Biochemist: The target is a nucleotidyltransferase domain-containing protein from Cytophagales: METTYQPKALSPDQLQALSQEVKQALTELYGERLAQVVLYGSYARGDFRAESDIDYMVILNDTEVKSANEIRYMIDAVYDLSEKHTTLISVKPTSLKKYLQSDLFLYQDVRREGKVV

The starting binder is a nanobody: EVQLVESGGGLVQPGGSLTLSCAASGSTSGIVAMAWYRQAPGKKRELVAGILRNGFTAYADSVKGRFTISRDNAKNSVYLQMNSLRAEDTAVYYCAVNQLGTGKGFHWGQGTLVTVSS

Co-folded model of the target and the binder:
Amino acid sequence: METTYQPKALSPDQLQALSQEVKQALTELYGERLAQVVLYGSYARGDFRAESDIDYMVILNDTEVKSANEIRYMIDAVYDLSEKHTTLISVKPTSLKKYLQSDLFLYQDVRREGKVV
Amino acid sequence: EVQLVESGGGLVQPGGSLTLSCAASGSTSGIVAMAWYRQAPGKKRELVAGILRNGFTAYADSVKGRFTISRDNAKNSVYLQMNSLRAEDTAVYYCAVNQLGTGKGFHWGQGTLVTVSS
């Protein structure tokens, strides 16, 4: 009955399913504050490995976004999905202004390589 | 990919107004935001204003209260109403679209020159 668990890379179908569940959970949590969810990082590029995080940027409609507060707000939903899918989910909340303005490499990469969820 | 056509630039006196327009055509799938950027001589291109599909907006501090961005989703168009223009607003204004899944960060229009001078 008990099997040895090991983290493994998600297939395209598994990634699609996880992304839809992330979007649904964040939509329930944020409502109209949720502007867009963007997959980024190795799963968006296609160079992920078995232990790679699945990275989502969460664009919120707020003028100001305090990342630590938003992470605390969403952490239970994110943890539940990480357990369900046996994977590590990383979230990055941000405002539209910062998404458009920031010159940090992370934001440049997300704008270039991200995928709409 | 999306194609962008800008219009509305020109010469205007300080205190005057202009409206810039940008029409998007072609494949519009994956668009996160439409925006206006500007680049003055010798300066970096900077965000002026951005707008999401759901209507939420963001503005650079230097234009807040003077400029208004709006969109028409049916026409895939974005507009920038520029009021109370100042000499420092002189720049080439670029329509931009952040369209994910294309391998490019932004898709840019050709630019339209706005000159604010007596």

Where does it sit?

Structural biologist: Across the target's helical residues Leu96, Lys97, Tyr99, Leu100 and Arg111, reaching Ala35 and Gln36 on a strand and Asn61 and Val116 in loops. Numbering is sequential along each chain, with no antibody scheme. Every structure and outcome here is a computed prediction, not an assay result.

Biochemist: Binder Phe56 in CDR2 rests against target Asn61, Asp62 and Leu96, while Tyr59 grazes target Lys97 and CDR3's Gly103 grazes target Arg112. Would Phe56Met, Tyr59Thr and Gly103Leu together hurt the binder's grip?

Structural biologist: Yes, they weaken predicted binding. Met56 touches target Ala35 and Asn61 but loses Asp62 and Leu96. Thr59 still grazes Lys97, and Leu103 makes a backbone hydrogen bond with Arg112. The lost aromatic packing may outweigh that bond.

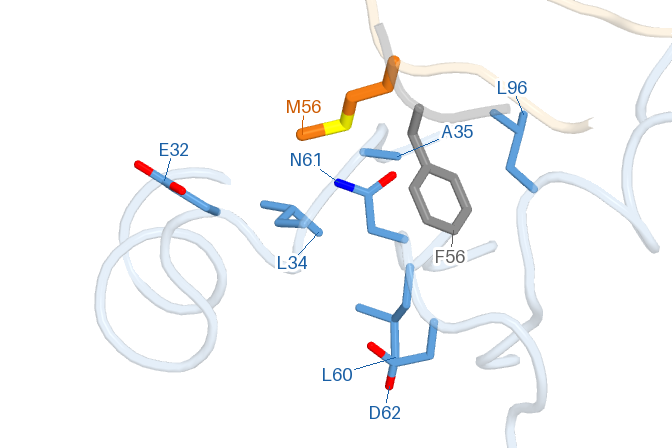
Phe56Met near target Ala35, Asn61 and Leu96, with the old side chain gray, the new one orange and target residues blue. Only one of the repeated predictions is pictured each time, with dashes for its possible hydrogen bonds; some don't hold up in repeat predictions, and the text doesn't count them.

Biochemist: Gly105 in CDR3 only brushes target Arg111 and Arg112. Would Gly105Asp make binding worse or better?

Structural biologist: Better, in the prediction. Asp105 lies against Arg111 and forms a salt bridge, so charge pairing probably explains the gain. This variant becomes the current lead.

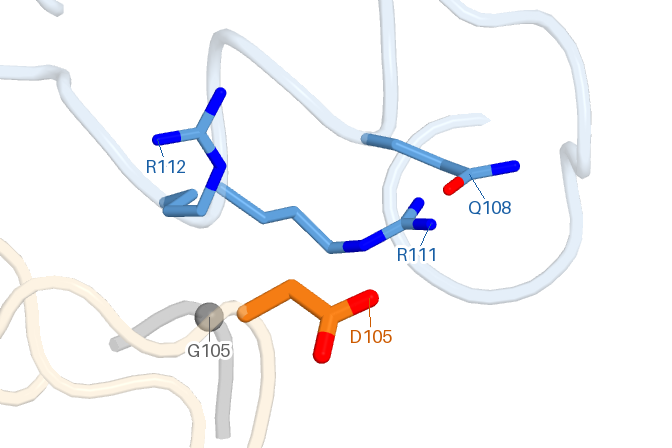
Gly105Asp beside target Gln108, Arg111 and Arg112.

Biochemist: Besides that bridge, binder Gly103 now has a backbone hydrogen bond with target Arg112. Describe how a variant with Gly103Arg and Asp105Lys compares with the current lead.

Structural biologist: It is predicted to bind far more weakly, with no reliable placement on the target. Both substitutions bring positive charge toward the target's arginines, plausibly turning attraction into repulsion.

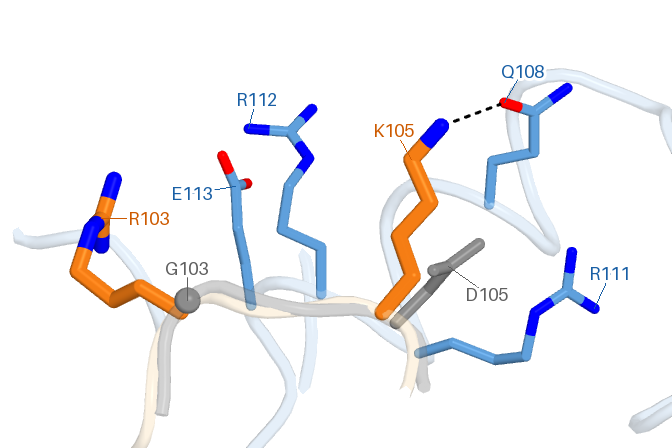
Asp105Lys and Gly103Arg near target Arg111, Arg112 and Glu113.

Biochemist: Ala33 in CDR1 skims target Leu96 and Leu100. In CDR2, Phe56 and Ala58 both meet target Leu96, and Ala58 also meets Lys97. Are Ala33Phe, Phe56Ser and Ala58Glu likely to strengthen binding?

Structural biologist: No, predicted binding falls sharply, and the binder's position becomes uncertain. Stripping a ring from this hydrophobic patch while adding bulk and charge nearby may spoil the fit, though no single substitution can be blamed.

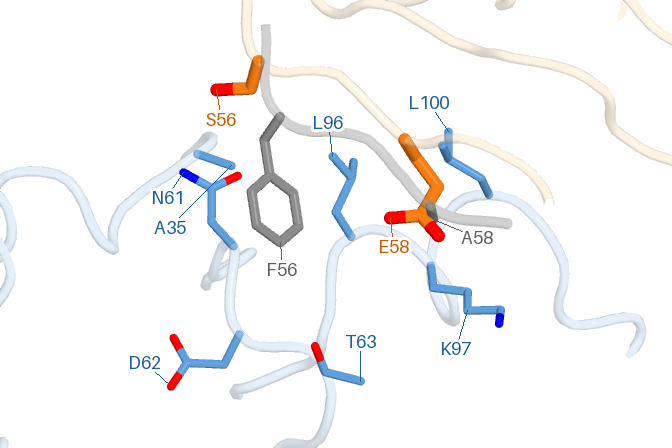
Phe56Ser and Ala58Glu near target Asn61, Leu96 and Lys97.

Biochemist: Gly30 in CDR1 has a glancing contact with target Val116. What would you expect Gly30Tyr to do, if anything?

Structural biologist: I would expect weaker binding. Tyr30 finds no lasting partner on the target. The contacts explain little, though the loop may need glycine's flexibility.

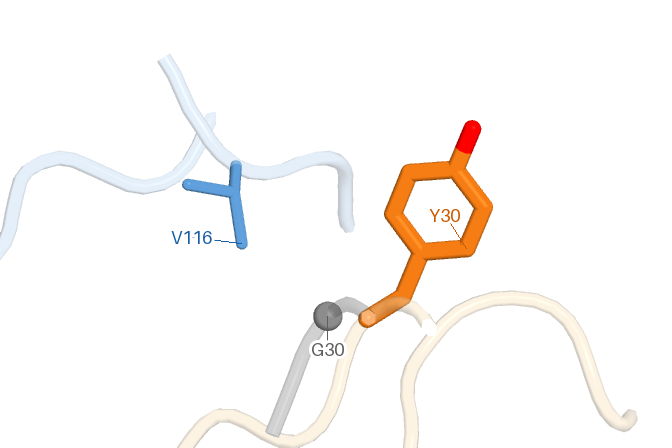
Gly30Tyr with target Val116.

Biochemist: Lys104 in CDR3 lightly touches target Arg111 and Arg112. Does the Lys104His variant lose affinity?

Structural biologist: No, predicted affinity is about the same. His104 touches those arginines just as lightly, suggesting this side chain contributes little. The current lead keeps lysine.

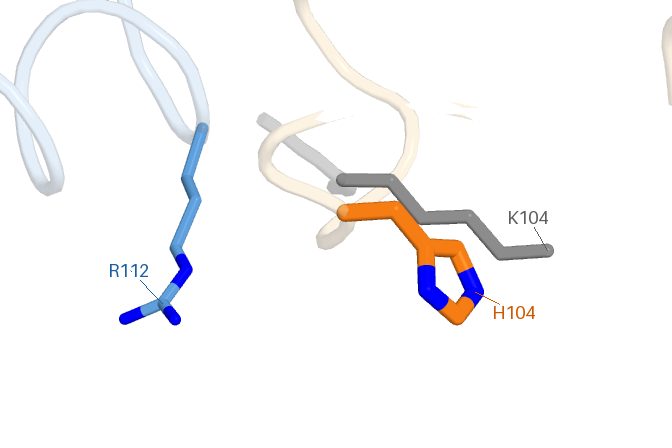
Lys104His with target Arg112.

Biochemist: Phe106 in CDR3 leans on target Leu100 and Arg111. Would Phe106Gln hurt the grip?

Structural biologist: Yes, modelled binding is much weaker, and no dependable complex emerges. A ring can cover both leucine and the long arginine side chain, which polar glutamine probably does poorly.

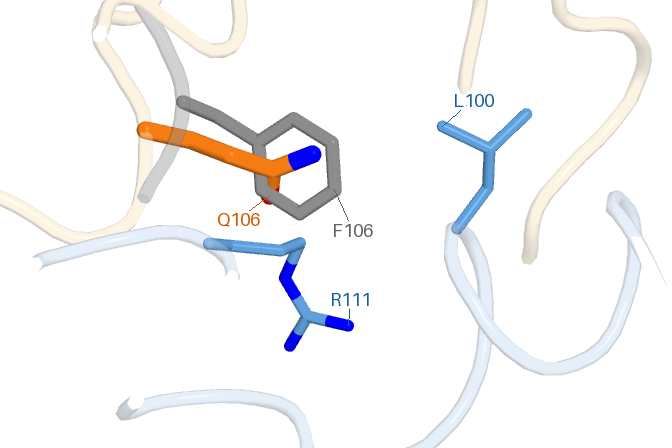
Phe106Gln beside target Leu100 and Arg111.

Biochemist: Binder Gly103 bonds to the backbone of target Arg112, and Asp105 pairs with target Arg111. Hypothetically, would Gly103Lys with Asp105Gly be worse or better?

Structural biologist: Far worse, by prediction, with no trustworthy pose. Glycine cannot form the salt bridge. Yet the starting binder docks with Gly105, so Lys103 probably adds its own penalty, through charge or backbone strain.

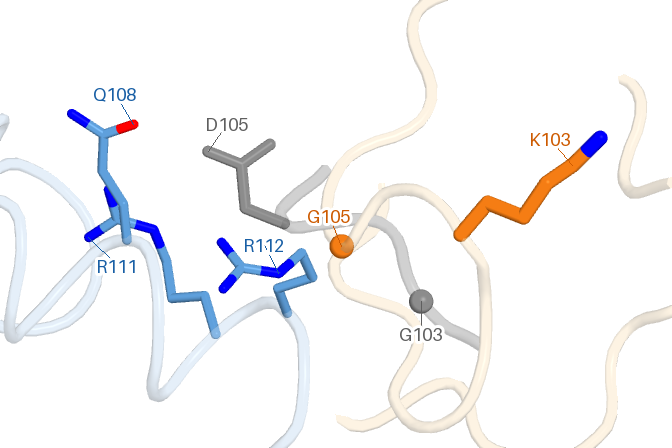
Asp105Gly and Gly103Lys near target Gln108, Arg111 and Arg112.

Biochemist: Leu52 in CDR2 contacts target Ala35 and Leu96, Phe56 shares that leucine, and Phe106 covers target Leu100 and Arg111. How does a variant with Leu52Tyr, Phe56Asp and Phe106Pro compare with the current lead?

Structural biologist: Its computed binding is far weaker, and its contacts cannot be assigned. Losing both phenylalanines probably removes important packing, and proline may also distort CDR3.

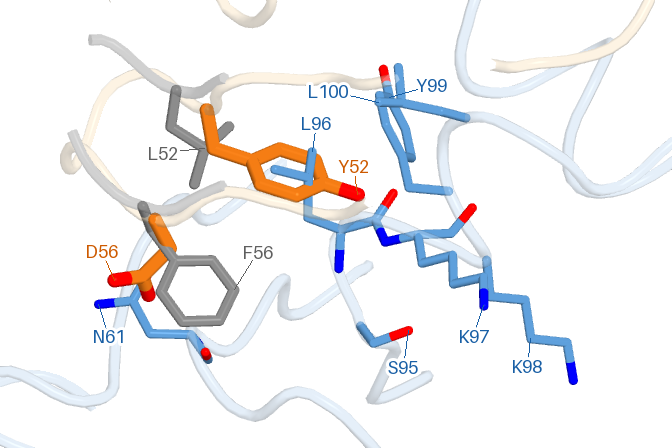
Phe56Asp and Leu52Tyr laid onto the lead's pose, near target Asn61, Leu96 and Tyr99.

Biochemist: Asn98 in CDR3 sits against target Tyr99 and Arg111, hydrogen bonding to the tyrosine and the arginine's backbone. Binder Phe56 and Asp105 meet target Leu96 and Arg111, respectively. Are Phe56Arg, Asn98Ile and Asp105Trp likely to strengthen binding?

Structural biologist: No, they are predicted to weaken it greatly, leaving no clear binding mode. Losing the ring at 56 and the salt bridge could suffice, so this says little about Ile98.

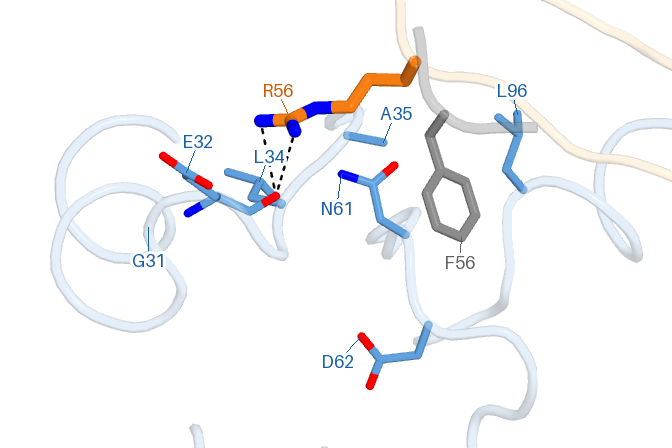
Phe56Arg near target Glu32, Asn61, Asp62 and Leu96.

Biochemist: Binder Ala35 in CDR1 has no consistent contact, Ala58 meets target Leu96 and Lys97, and Asn98 bonds to target Tyr99 and Arg111. What would you expect from Ala35Phe, Ala58Lys and Asn98Met?

Structural biologist: Much weaker predicted binding, without a credible pose. Phenylalanine may be too large for position 35, and Lys58 may repel target Lys97, but the effects cannot be separated.

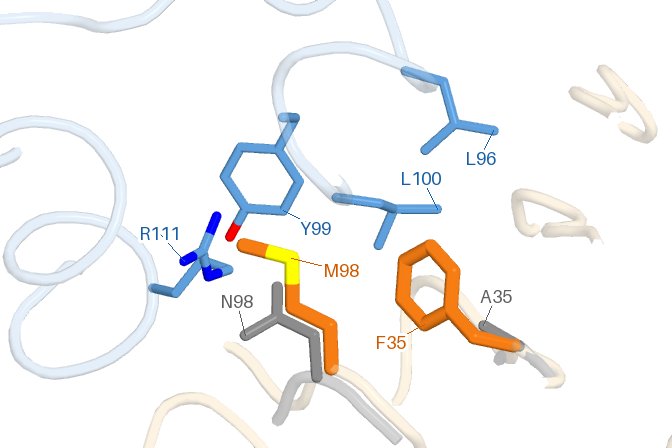
Asn98Met and Ala35Phe laid onto the lead's pose, near target Tyr99, Leu100 and Arg111.

Biochemist: The binder's own Leu100, in CDR3, nestles among target Val38, Arg111 and Gly114 through Val116. Leu52 meets target Ala35 and Leu96, and Asn98 bonds to target Tyr99. Does a variant with Leu52Tyr, Asn98Leu and Leu100Met lose affinity?

Structural biologist: Yes, much of its predicted affinity is lost, and its placement is unresolved. Tyrosine or methionine may fit poorly where branched leucines sat, though none of the substitutions is isolated.

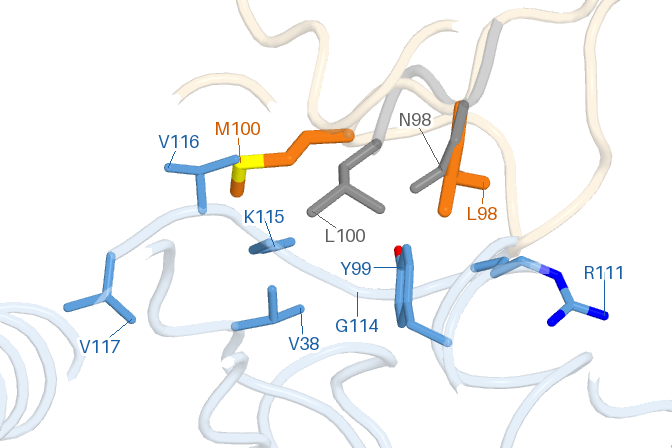
Leu100Met and Asn98Leu laid onto the lead's pose, near target Val38, Tyr99, Arg111 and Val116.

Biochemist: Gly50 in CDR2 just reaches target Leu96 and Leu100. Would Gly50Phe hurt the grip?

Structural biologist: Yes, severely, according to the prediction, and no convincing complex forms. Although the patch is hydrophobic, there is probably no room here for a ring.

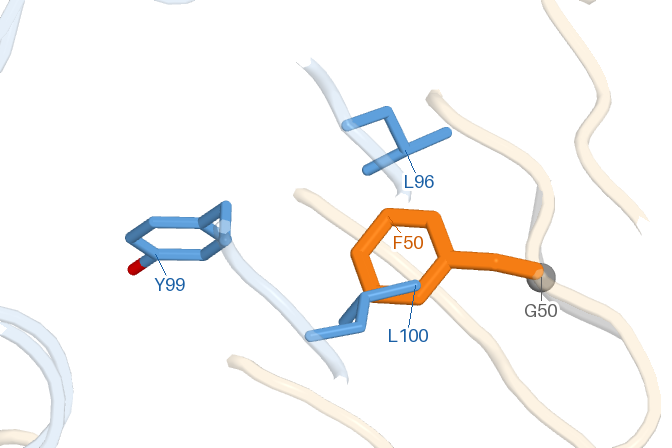
Gly50Phe laid onto the lead's pose, near target Leu96, Tyr99 and Leu100.

Biochemist: Binder Ala35 lacks a steady partner, while Asn98 hydrogen bonds to target Tyr99 and Arg111. Would Ala35Ile with Asn98Leu be worse or better?

Structural biologist: Better, as modelled, and both join Asp105 in the current lead. Ile35 brushes target Leu100, and Leu98 rests on Tyr99 and Arg111 without the hydrogen bonds. Binder Leu52 gains target Gln36, while binder Leu47 and Leu100 shed some packing. Hydrophobic fit may repay those losses, with either substitution or both responsible.

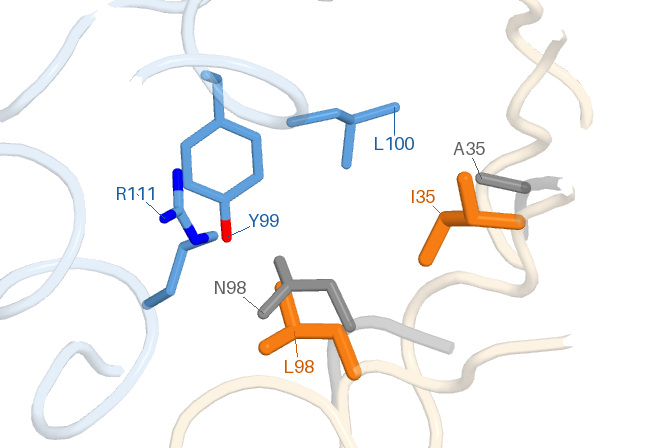
Asn98Leu and Ala35Ile beside target Tyr99, Leu100 and Arg111.

Biochemist: Now CDR1's Val32 contacts target Val116, Ile35 brushes target Leu100, and Phe56 lies on target Leu34, Ala35 and Asn61. Describe how a variant with Val32Phe, Ile35Ala and Phe56Tyr compares.

Structural biologist: It is predicted to bind far more weakly, in a different pose. Phe32 meets target Ile75, Val78, Tyr79 and Leu88, Tyr56 meets target Ser67 and Ile71, and binder Ala35 has no stable contact. These contacts say little about how either ring suits the original site.

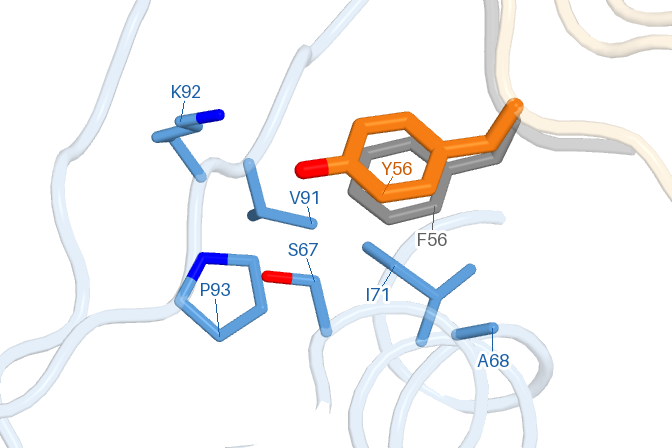
Phe56Tyr near target Ser67 and Ile71, with the lead laid onto the variant's pose.

Biochemist: Take just Val32Phe and Ile35Ala, at the positions facing target Val116 and Leu100. Are they likely to strengthen binding?

Structural biologist: No, computed binding is again far weaker, now with no settled pose. The drop therefore does not require Tyr56. Shrinking Ile35 may remove support that Leu98 or the new ring needs.

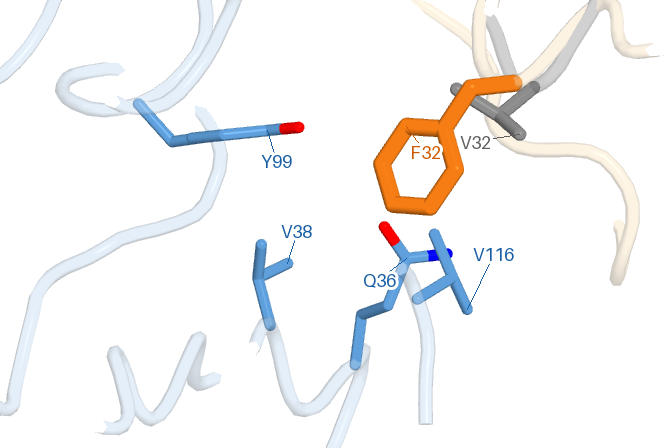
Val32Phe laid onto the lead's pose, near target Gln36, Tyr99 and Val116.

Biochemist: Arg53 in CDR2 has no regular target contact, Val32 meets target Val116, and Phe56 meets target Leu34, Ala35 and Asn61. What would you expect from Val32Phe, Arg53Asp and Phe56Tyr?

Structural biologist: Stronger predicted binding, making this the current lead. Phe32 spans target Gln36, Tyr99 and Val116. Tyr56 keeps the ring's contacts, adds target Glu32, and hydrogen bonds to the backbones of Glu32 and Leu34. Asp53 has no steady partner. Binder Ile35 settles against target Leu100, while Leu52 loses Gln36. Since the same rings fare badly alongside Ala35 and Arg53, they may depend on Ile35, though Asp53 could also matter.

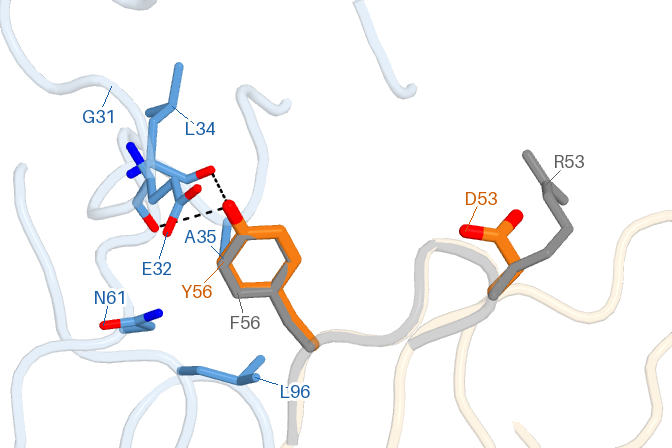
Phe56Tyr and Arg53Asp near target Glu32, Leu34, Ala35 and Asn61.

Biochemist: Binder Ala33 grazes target Leu100, Gly103 grazes target Arg112, and Asp105 bridges to target Arg111. Does a variant with Ala33Val, Gly103Lys and Asp105Leu lose affinity?

Structural biologist: Yes, the predicted loss is large, and the binder cannot be placed reliably. Removing the acid while adding positive charge near the arginines is again a likely cause.

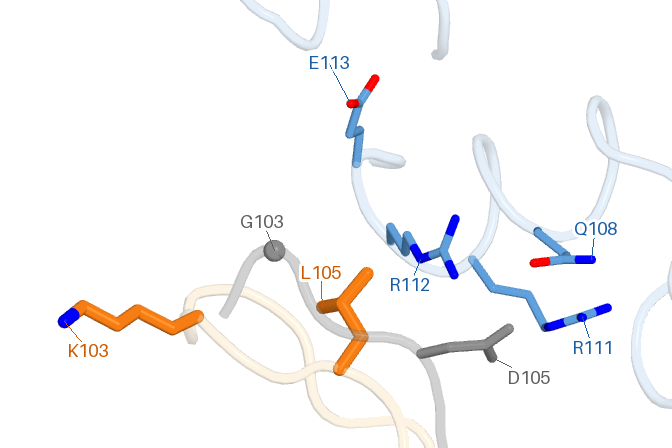
Asp105Leu and Gly103Lys laid onto the lead's pose, near target Gln108, Arg111 and Arg112.

Biochemist: Which variant ranks best overall?

Structural biologist: The one carrying Val32Phe, Ala35Ile, Arg53Asp, Phe56Tyr, Asn98Leu and Gly105Asp, which has a confidently modelled interface and far better predicted binding than the start: EVQLVESGGGLVQPGGSLTLSCAASGSTSGIFAMIWYRQAPGKKRELVAGILDNGYTAYADSVKGRFTISRDNAKNSVYLQMNSLRAEDTAVYYCAVLQLGTGKDFHWGQGTLVTVSS

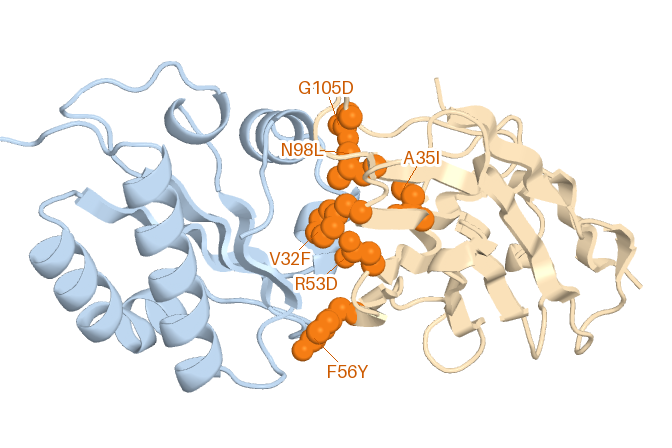
The whole final complex, with the target pale blue, the binder pale orange and side chains that differ from the start as orange spheres.

Biochemist: What does this target want from a binder?

Structural biologist: The predictions most clearly favor an acid at binder position 105, paired with target Arg111, and phenylalanine at 106, against target Leu100 and Arg111. Single substitutions support both.

In combination, they favor aliphatic Ile35 and Leu98 against target Leu100 and Tyr99, aromatic Phe32 reaching target Gln36, Tyr99 and Val116, and Tyr56, which offers both packing and hydrogen bonds to the target's backbone. Binder Leu52, Ala58 and Leu100 supply further nonpolar contact, and framework Asp61 pairs with target Lys97.

They also favor keeping glycine at 30 and 50, and disfavor a ring at either. On the less direct evidence of combined substitutions, they argue against positive charge at 103 or 105, charge at 58, losing the ring at 56, and shrinking Ile35 when Phe32 is present.